# Shaping an antibody against a Y4mF family regulator

A lone tyrosine sits at the end of a helix in the target, a Y4mF family transcriptional regulator from Actinomycetaceae. An antibody Fv was modelled against the surface around it. All structures were computed, and every verdict on binding came from prediction rather than measurement.

Target sequence: MNALNGNMPPNNLASDRANDSTSGQFPLPTAQIGGVIKTARKEYGLTQQQLAELAGVSDRTVRTLEQGGLGPTLRSLLAVTGTLGLKVEVANR

Starting Fv: VH: QVQLVQSGAEVKKPGSSVKVSCKASGGNFRKFMISWVRQAPGQGLEWMGGIIPIAGTANYAQKFQGRVTITADESTSTAYMELSSLRSEDTAVYYCARGDVGEGRVIDIWGQGTMVTVSS VL: DIQMTQSPSTLSASVGDRVTITCRASRDINNNLAWYQQKPGKAPKLLIYLASSLQSGVPSRFSGSGSGTEFTLTISSLQPDDFATYYCQQYFRFTSYTFGGGTKVEIK

Structure prediction before any mutation:
């Protein structure tokens, strides 16, 4: 059984459980968001190309989001996360 | 306007299988999230499973895992649900229903339902 | 699978009453909650999606609220046409959808 919560960490960065590629600093939320997106996509059995088609974005956008890149627009992030049933929110620490 | 039209009522014997079809018209079938939902007489709605045609793999409710097969044929815009090893408690109306991934994923369009009666 | 607990199972009310139906999810589903109305012999009809968004063509006396694990459907002033069975349904992820057990609303 896969975990149904998708291993989604909180969007706030008060946690000390950093696991991103930015080494040593507090983690960038885009790296955590990218990991959650990738995990959810794989749970649906979707390729990046298929997710891109479903969300109405480019393959590059999905790839960049999953890698934690800063280039994609907020609209693209919300389109991809919405397609996967993921919520993006801002919380107080 | 998206419509879902299902195959006709069926009467089956215990131990056999049934395959119900659901033909979509309108919309972009590849992007549909097709669900199969059943309702026994006087009972509630029960999600059986579903498929996203572009992904090609189905998801099943735990209760039906191993007995149900859900498929989609993009060339005919038709989804199928096959339920095997039928029992009398499988007597129900079987609905196909769709959500559209690009339009919020919620089930918003239902087929007319297919009555499947399992009796000896 | 995410369990959906809906209450009450049956509800009797008079025309004009405020009616509230509740639904609880076994885990956080955010706002991925829909409400359906079903009349005898017909397919369900979508009323509310995203927990609180009213579907086009649905009367404004219907409203939804909640997020996370606790949700409500409210009919502000019950009408004779509202005799039906109501279902909540989680659609958090397509890997597993779940309906509540239903609430039959009976009108005198």

The prefixes H: and L: mark the binder's heavy and light chains, and target residues have none. Numbering is sequential along each chain.

## The CDR3 loops and their neighbours

The starting Fv served as the current lead. Consider H:Arg105→Asn in CDR-H3, where arginine had rested against Thr83 and Gly85. Predicted binding stayed about the same, and the swap was not kept. Asparagine hydrogen-bonded to Tyr44, perhaps offsetting the lost packing.

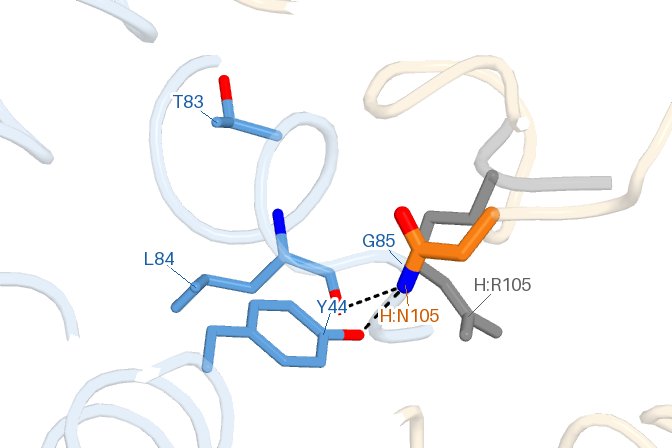
H:Arg105→Asn near Tyr44, Thr83 and Gly85, with the old side chain gray, the new one orange and target residues blue. Only one of the repeated predictions is pictured each time, with dashes for its possible hydrogen bonds; only those that persist from model to model count as bonds in the text.

In H:Gly102→Val/L:Phe92→His/L:Arg93→Ser/L:Phe94→Tyr, the first two positions had only grazed the target. L:Arg93 and L:Phe94 had both leaned on Tyr44, with the arginine also salt-bridged to Glu43. Taken together, the swaps appeared to disfavor modelled binding. The pose shifted, and although L:Tyr94 met Ala40, Glu43 and Tyr44, serine held no stable contact. Losing the charge pair plausibly contributed.

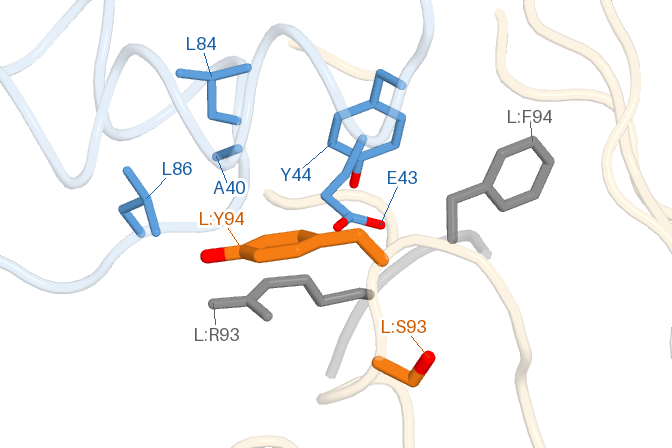
L:Arg93→Ser/L:Phe94→Tyr near Ala40, Glu43 and Tyr44.

H:Arg30→Ile/H:Ile54→Lys/L:Arg93→Phe/L:Thr95→Phe replaced the arginines paired with Glu53 and Glu43, an isoleucine lying across Gln50, Glu53 and Leu54, and a threonine brushing Glu43 and Tyr44. What this did to predicted binding was reduce it sharply. No reliable pose emerged, so blaming the lost salt bridges remained an inference.

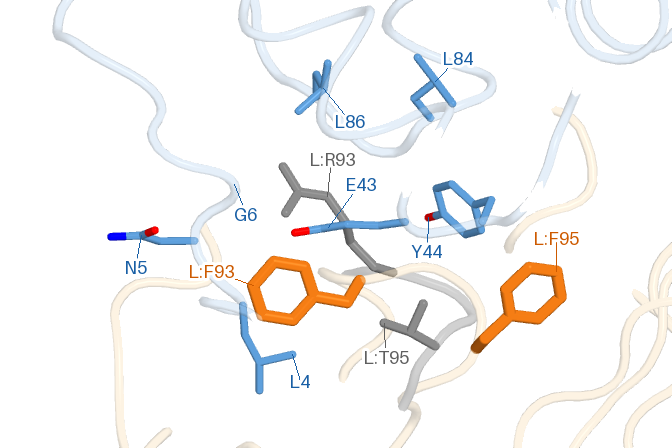
L:Arg93→Phe/L:Thr95→Phe overlaid on the earlier pose, near Glu43 and Tyr44.

Consider H:Ile52→Leu/H:Val101→Pro/L:Phe92→Leu/L:Ser96→Gly. Valine had contacted Leu54 and Thr83, while the other three touched little or nothing. Predicted binding improved, and this design became the current lead. H:Leu52 reached Leu46, H:Pro101 retained Thr83, and H:Lys31 gained contact with Glu53. Better hydrophobic fit or a stiffer CDR-H3 may have helped, but no swap was isolated.

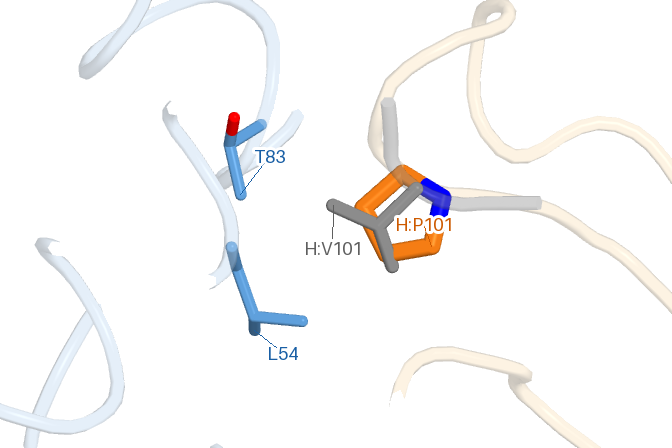
H:Val101→Pro beside Leu54 and Thr83.

H:Gly104→Leu added a side chain at a CDR-H3 position with no lasting contact. Taken on its own, it appeared binding-neutral in the model and was dropped. Leucine settled on Thr83 and H:Thr57 reached Gly45, but H:Pro101 lost Thr83, suggesting that contacts had merely been traded.

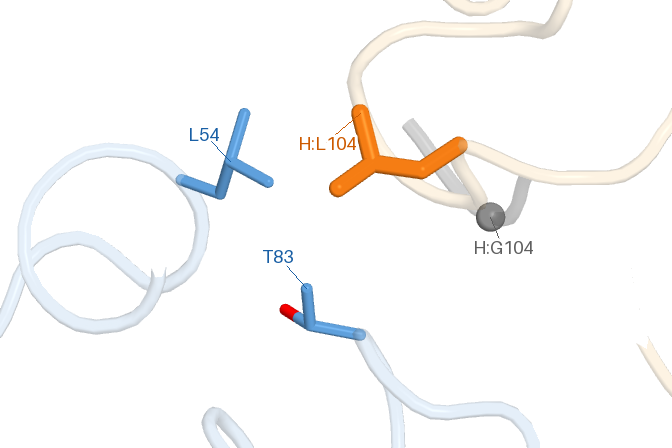
H:Gly104→Leu beside Leu54 and Thr83.

## The charged rim

In H:Gly102→Ser/L:Asn31→Asp/L:Tyr97→Phe, only the CDR-L1 asparagine had touched the target, lightly, at Lys87. What the design did to computed binding was improve it, and all three swaps entered the current lead. L:Asp31 formed a salt bridge with Lys87 while the other two stayed unengaged. Charge pairing was the likeliest explanation, though it was not tested separately.

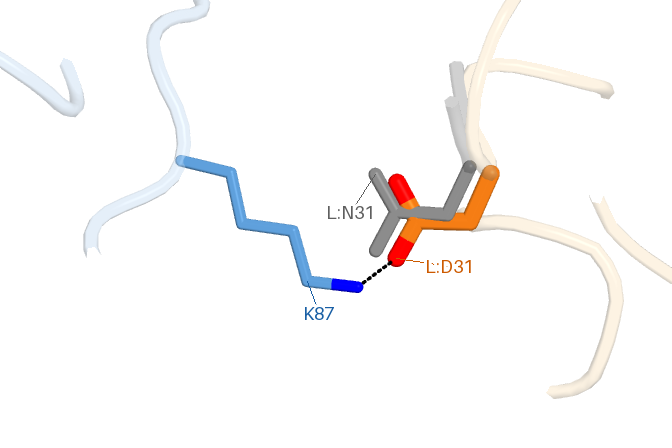
L:Asn31→Asp beside Lys87.

Consider H:Arg30→Leu, which replaced the CDR-H1 salt-bridge partner of Glu53. Predicted binding worsened. Leucine found no stable partner, and H:Ile54 also lost Glu53. New heavy-chain contacts with Tyr44 and Leu46 apparently could not make up for the missing charge.

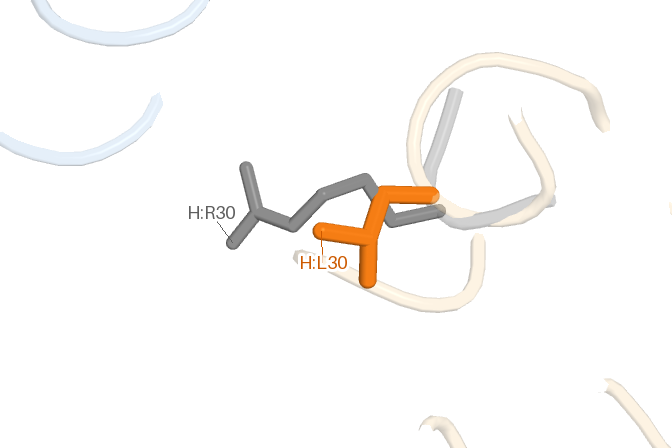
H:Arg30→Leu, with no target residue close enough to draw.

L:Phe94→Lys removed a CDR-L3 ring that had lain against Tyr44. Taken on its own, it appeared to disfavor modelled binding. Lysine formed a salt bridge with Glu43, and H:Arg105 moved from Gly85 to Tyr44. Since Glu43 already had a partner in L:Arg93, a second was probably worth less than aromatic packing.

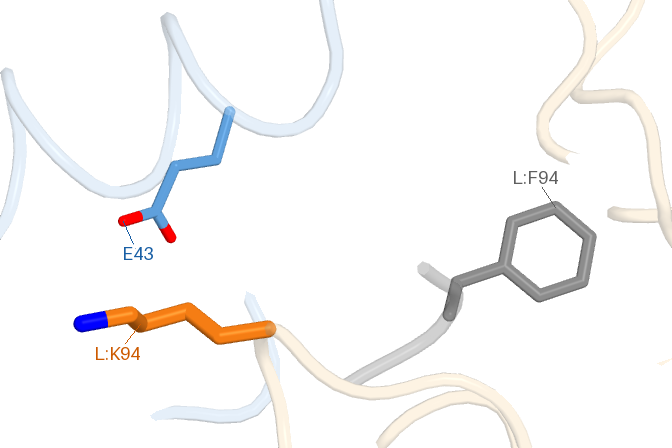
L:Phe94→Lys beside Glu43.

H:Arg30→Leu/L:Arg93→Ile/L:Thr95→Leu replaced both glutamate-pairing arginines and a threonine that by then rested on Glu43. Its effect on predicted binding, relative to the current lead, was a large reduction. None of the new side chains held a contact, consistent with hydrocarbon being a poor match for exposed carboxylates.

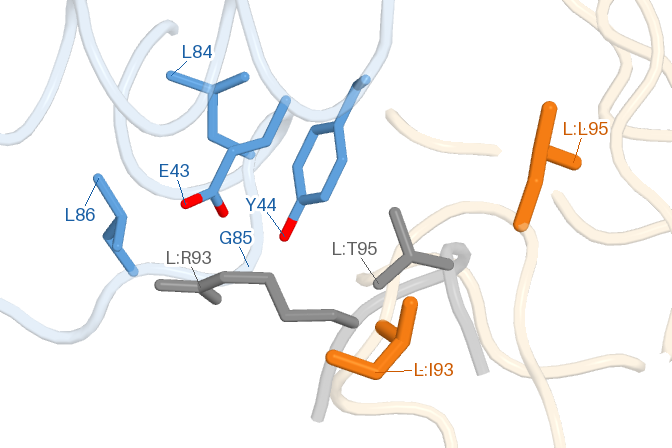
L:Arg93→Ile/L:Thr95→Leu near Glu43, Tyr44 and Gly85.

## Around Tyr44 and Leu46

Consider H:Leu52→Ile/H:Ala55→Pro/L:Asn32→Met. Leucine had contacted Leu46, alanine had skimmed Tyr44 through Leu46 and Gln50, and asparagine had no steady partner. Predicted binding fell steeply, and the complex could not be placed with confidence. Proline may have distorted CDR-H2, but no contacts were available to confirm this.

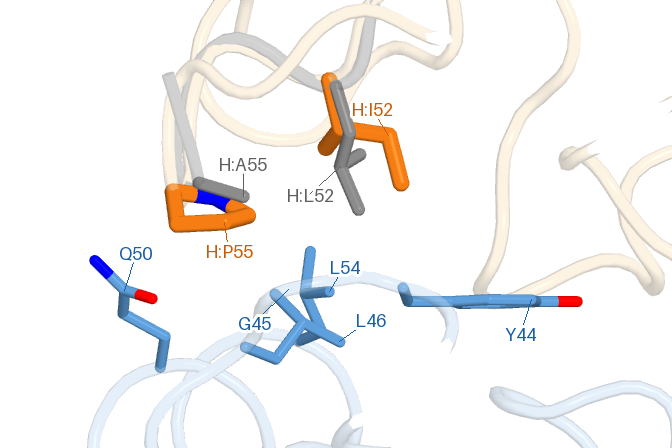
H:Leu52→Ile/H:Ala55→Pro overlaid on the earlier pose, near Tyr44, Leu46 and Gln50.

L:Phe94→Glu again removed the ring beside Tyr44. By itself, it appeared to weaken computed binding. Glutamate made a backbone hydrogen bond to Glu43, but the pose shifted, and H:Lys31 and H:Ile54 lost their packing against Glu53. Both charges had now fared worse here, pointing to the missing ring as the shared cause.

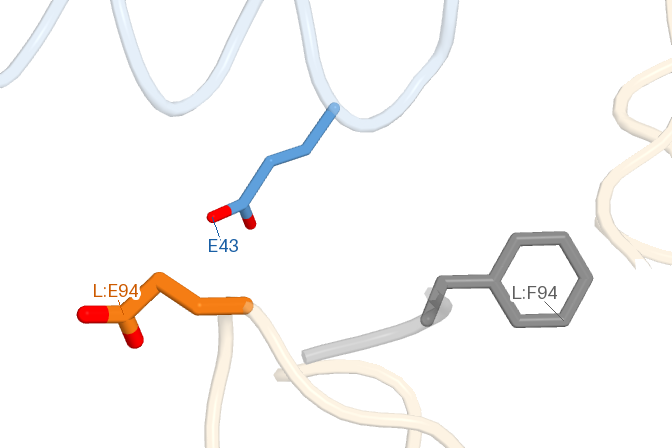
L:Phe94→Glu beside Glu43.

H:Leu52→Trp/H:Arg105→Tyr/L:Leu92→Ser/L:Arg93→Gly changed residues that had touched Leu46, Gly85, Tyr44 (faintly) and Glu43, respectively. What this did to predicted binding was reduce it greatly. In a shifted pose, tryptophan spanned Tyr44, Leu46 and Leu54, and the new tyrosine hydrogen-bonded to the Thr83 backbone. Their bulk may have displaced the Fv, which had also lost its Glu43 salt bridge.

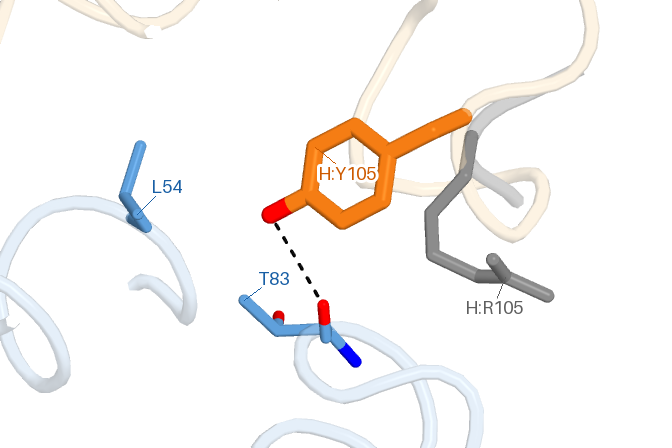
H:Arg105→Tyr beside Leu54 and Thr83.

## The tip of CDR-H2

Consider H:Pro53→Val, at a position without stable target contact. Predicted binding improved, and the design became the current lead. Valine made no steady contact either, although H:Arg30 added packing against Glu53. Direct contacts did not explain the gain; removing proline perhaps let the loop and its neighbours settle better.

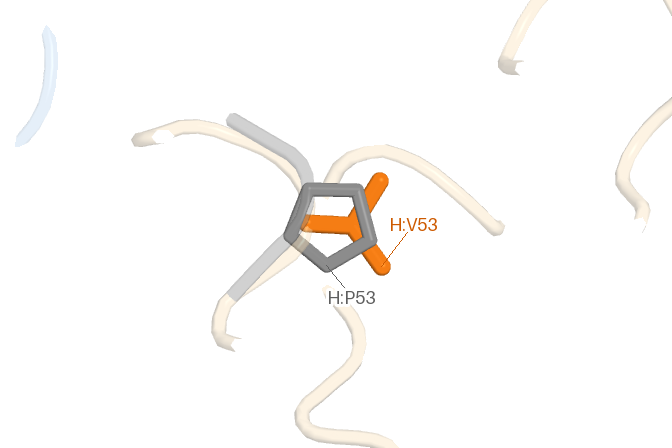
H:Pro53→Val, with no target residue close enough to draw.

In H:Lys31→Phe/H:Ala55→Ile/H:Arg105→Leu/L:Arg93→Val, lysine had engaged Glu53 and Leu54, alanine Leu46, and the arginines Gly85 and Glu43. Taken together, the swaps appeared to disfavor modelled binding strongly, leaving no trustworthy pose. Stripping three positive charges or crowding Leu46 could have been responsible.

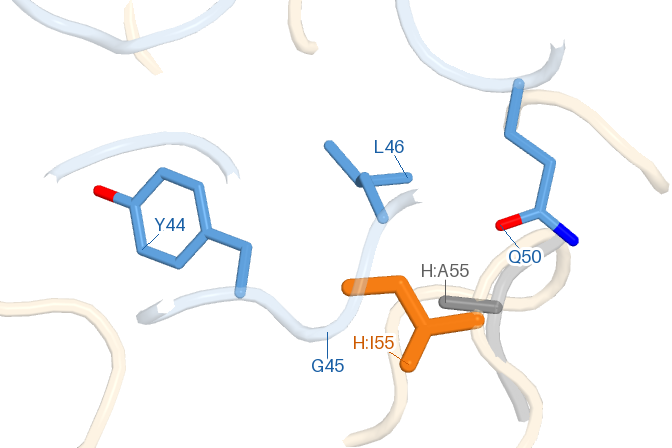
H:Ala55→Ile overlaid on the earlier pose, near Tyr44, Gly45, Leu46 and Gln50.

H:Ile54→Asn replaced the residue that covered Gln50, Glu53 and Leu54 and made a backbone hydrogen bond to Gln50. What this single swap did to predicted binding was cut it sharply. Asparagine kept that bond and added another to the Gln50 backbone, but lost Glu53. The helix face apparently needed nonpolar coverage more than an extra hydrogen bond.

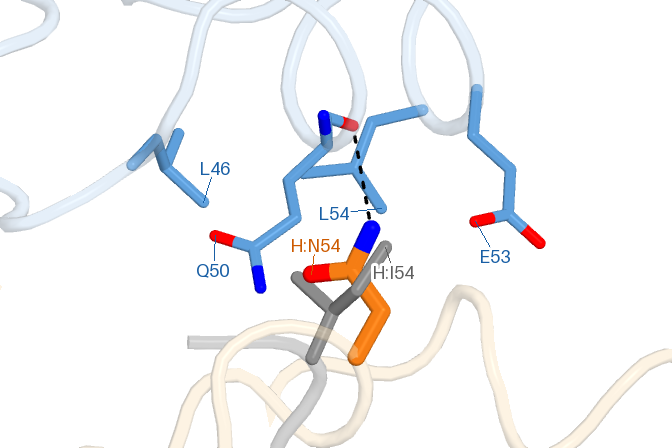
H:Ile54→Asn among Leu46, Gln50, Glu53 and Leu54.

Consider H:Leu52→Asn/H:Ile54→Arg/H:Thr57→Leu. The first two residues had covered Leu46 and the adjoining helix, while threonine had touched Gly45 and hydrogen-bonded to the Tyr44 backbone. Predicted binding became far worse, with no dependable pose. Polar groups probably suited the target's leucines poorly, and H:Leu57 lacked threonine's hydroxyl.

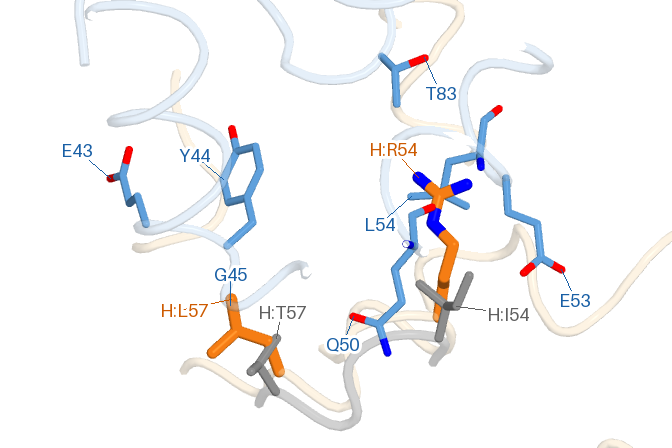
H:Ile54→Arg/H:Thr57→Leu overlaid on the earlier pose, near Tyr44, Gly45, Gln50 and Leu54.

## The whole interface

The best design was the one that introduced H:Pro53→Val, on top of H:Ile52→Leu/H:Val101→Pro/L:Phe92→Leu/L:Ser96→Gly and H:Gly102→Ser/L:Asn31→Asp/L:Tyr97→Phe. It had a confidently modelled interface and was predicted to bind far better than the start.

Final Fv: VH: QVQLVQSGAEVKKPGSSVKVSCKASGGNFRKFMISWVRQAPGQGLEWMGGILVIAGTANYAQKFQGRVTITADESTSTAYMELSSLRSEDTAVYYCARGDPSEGRVIDIWGQGTMVTVSS VL: DIQMTQSPSTLSASVGDRVTITCRASRDINDNLAWYQQKPGKAPKLLIYLASSLQSGVPSRFSGSGSGTEFTLTISSLQPDDFATYYCQQYLRFTGFTFGGGTKVEIK

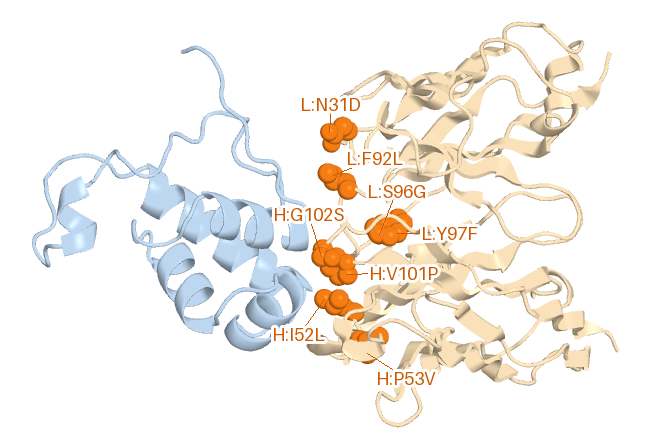
The final complex, with the target pale blue, the binder pale orange and side chains that differ from the start as orange spheres.

The predictions favored a nonpolar centre edged with complementary charges. At the centre, the clearest preference was for hydrophobic H:Ile54 over Gln50, Glu53 and Leu54. H:Leu52 and H:Ala55 covered Leu46, H:Thr57 bonded to the Tyr44 backbone, and H:Pro101 met Thr83. At the rim, the favored arrangement placed H:Arg30 and H:Lys31 at Glu53, L:Arg93 at Glu43 and L:Asp31 at Lys87, although only H:Arg30 was tested alone.

The models also preferred valine to proline at H:53, and phenylalanine to either charge at L:94, even though neither was among the final design's main contacts. They disfavored replacing the glutamate-facing arginines with uncharged residues, putting polar side chains over the target's leucines, and trading established packing for an extra hydrogen bond or salt bridge.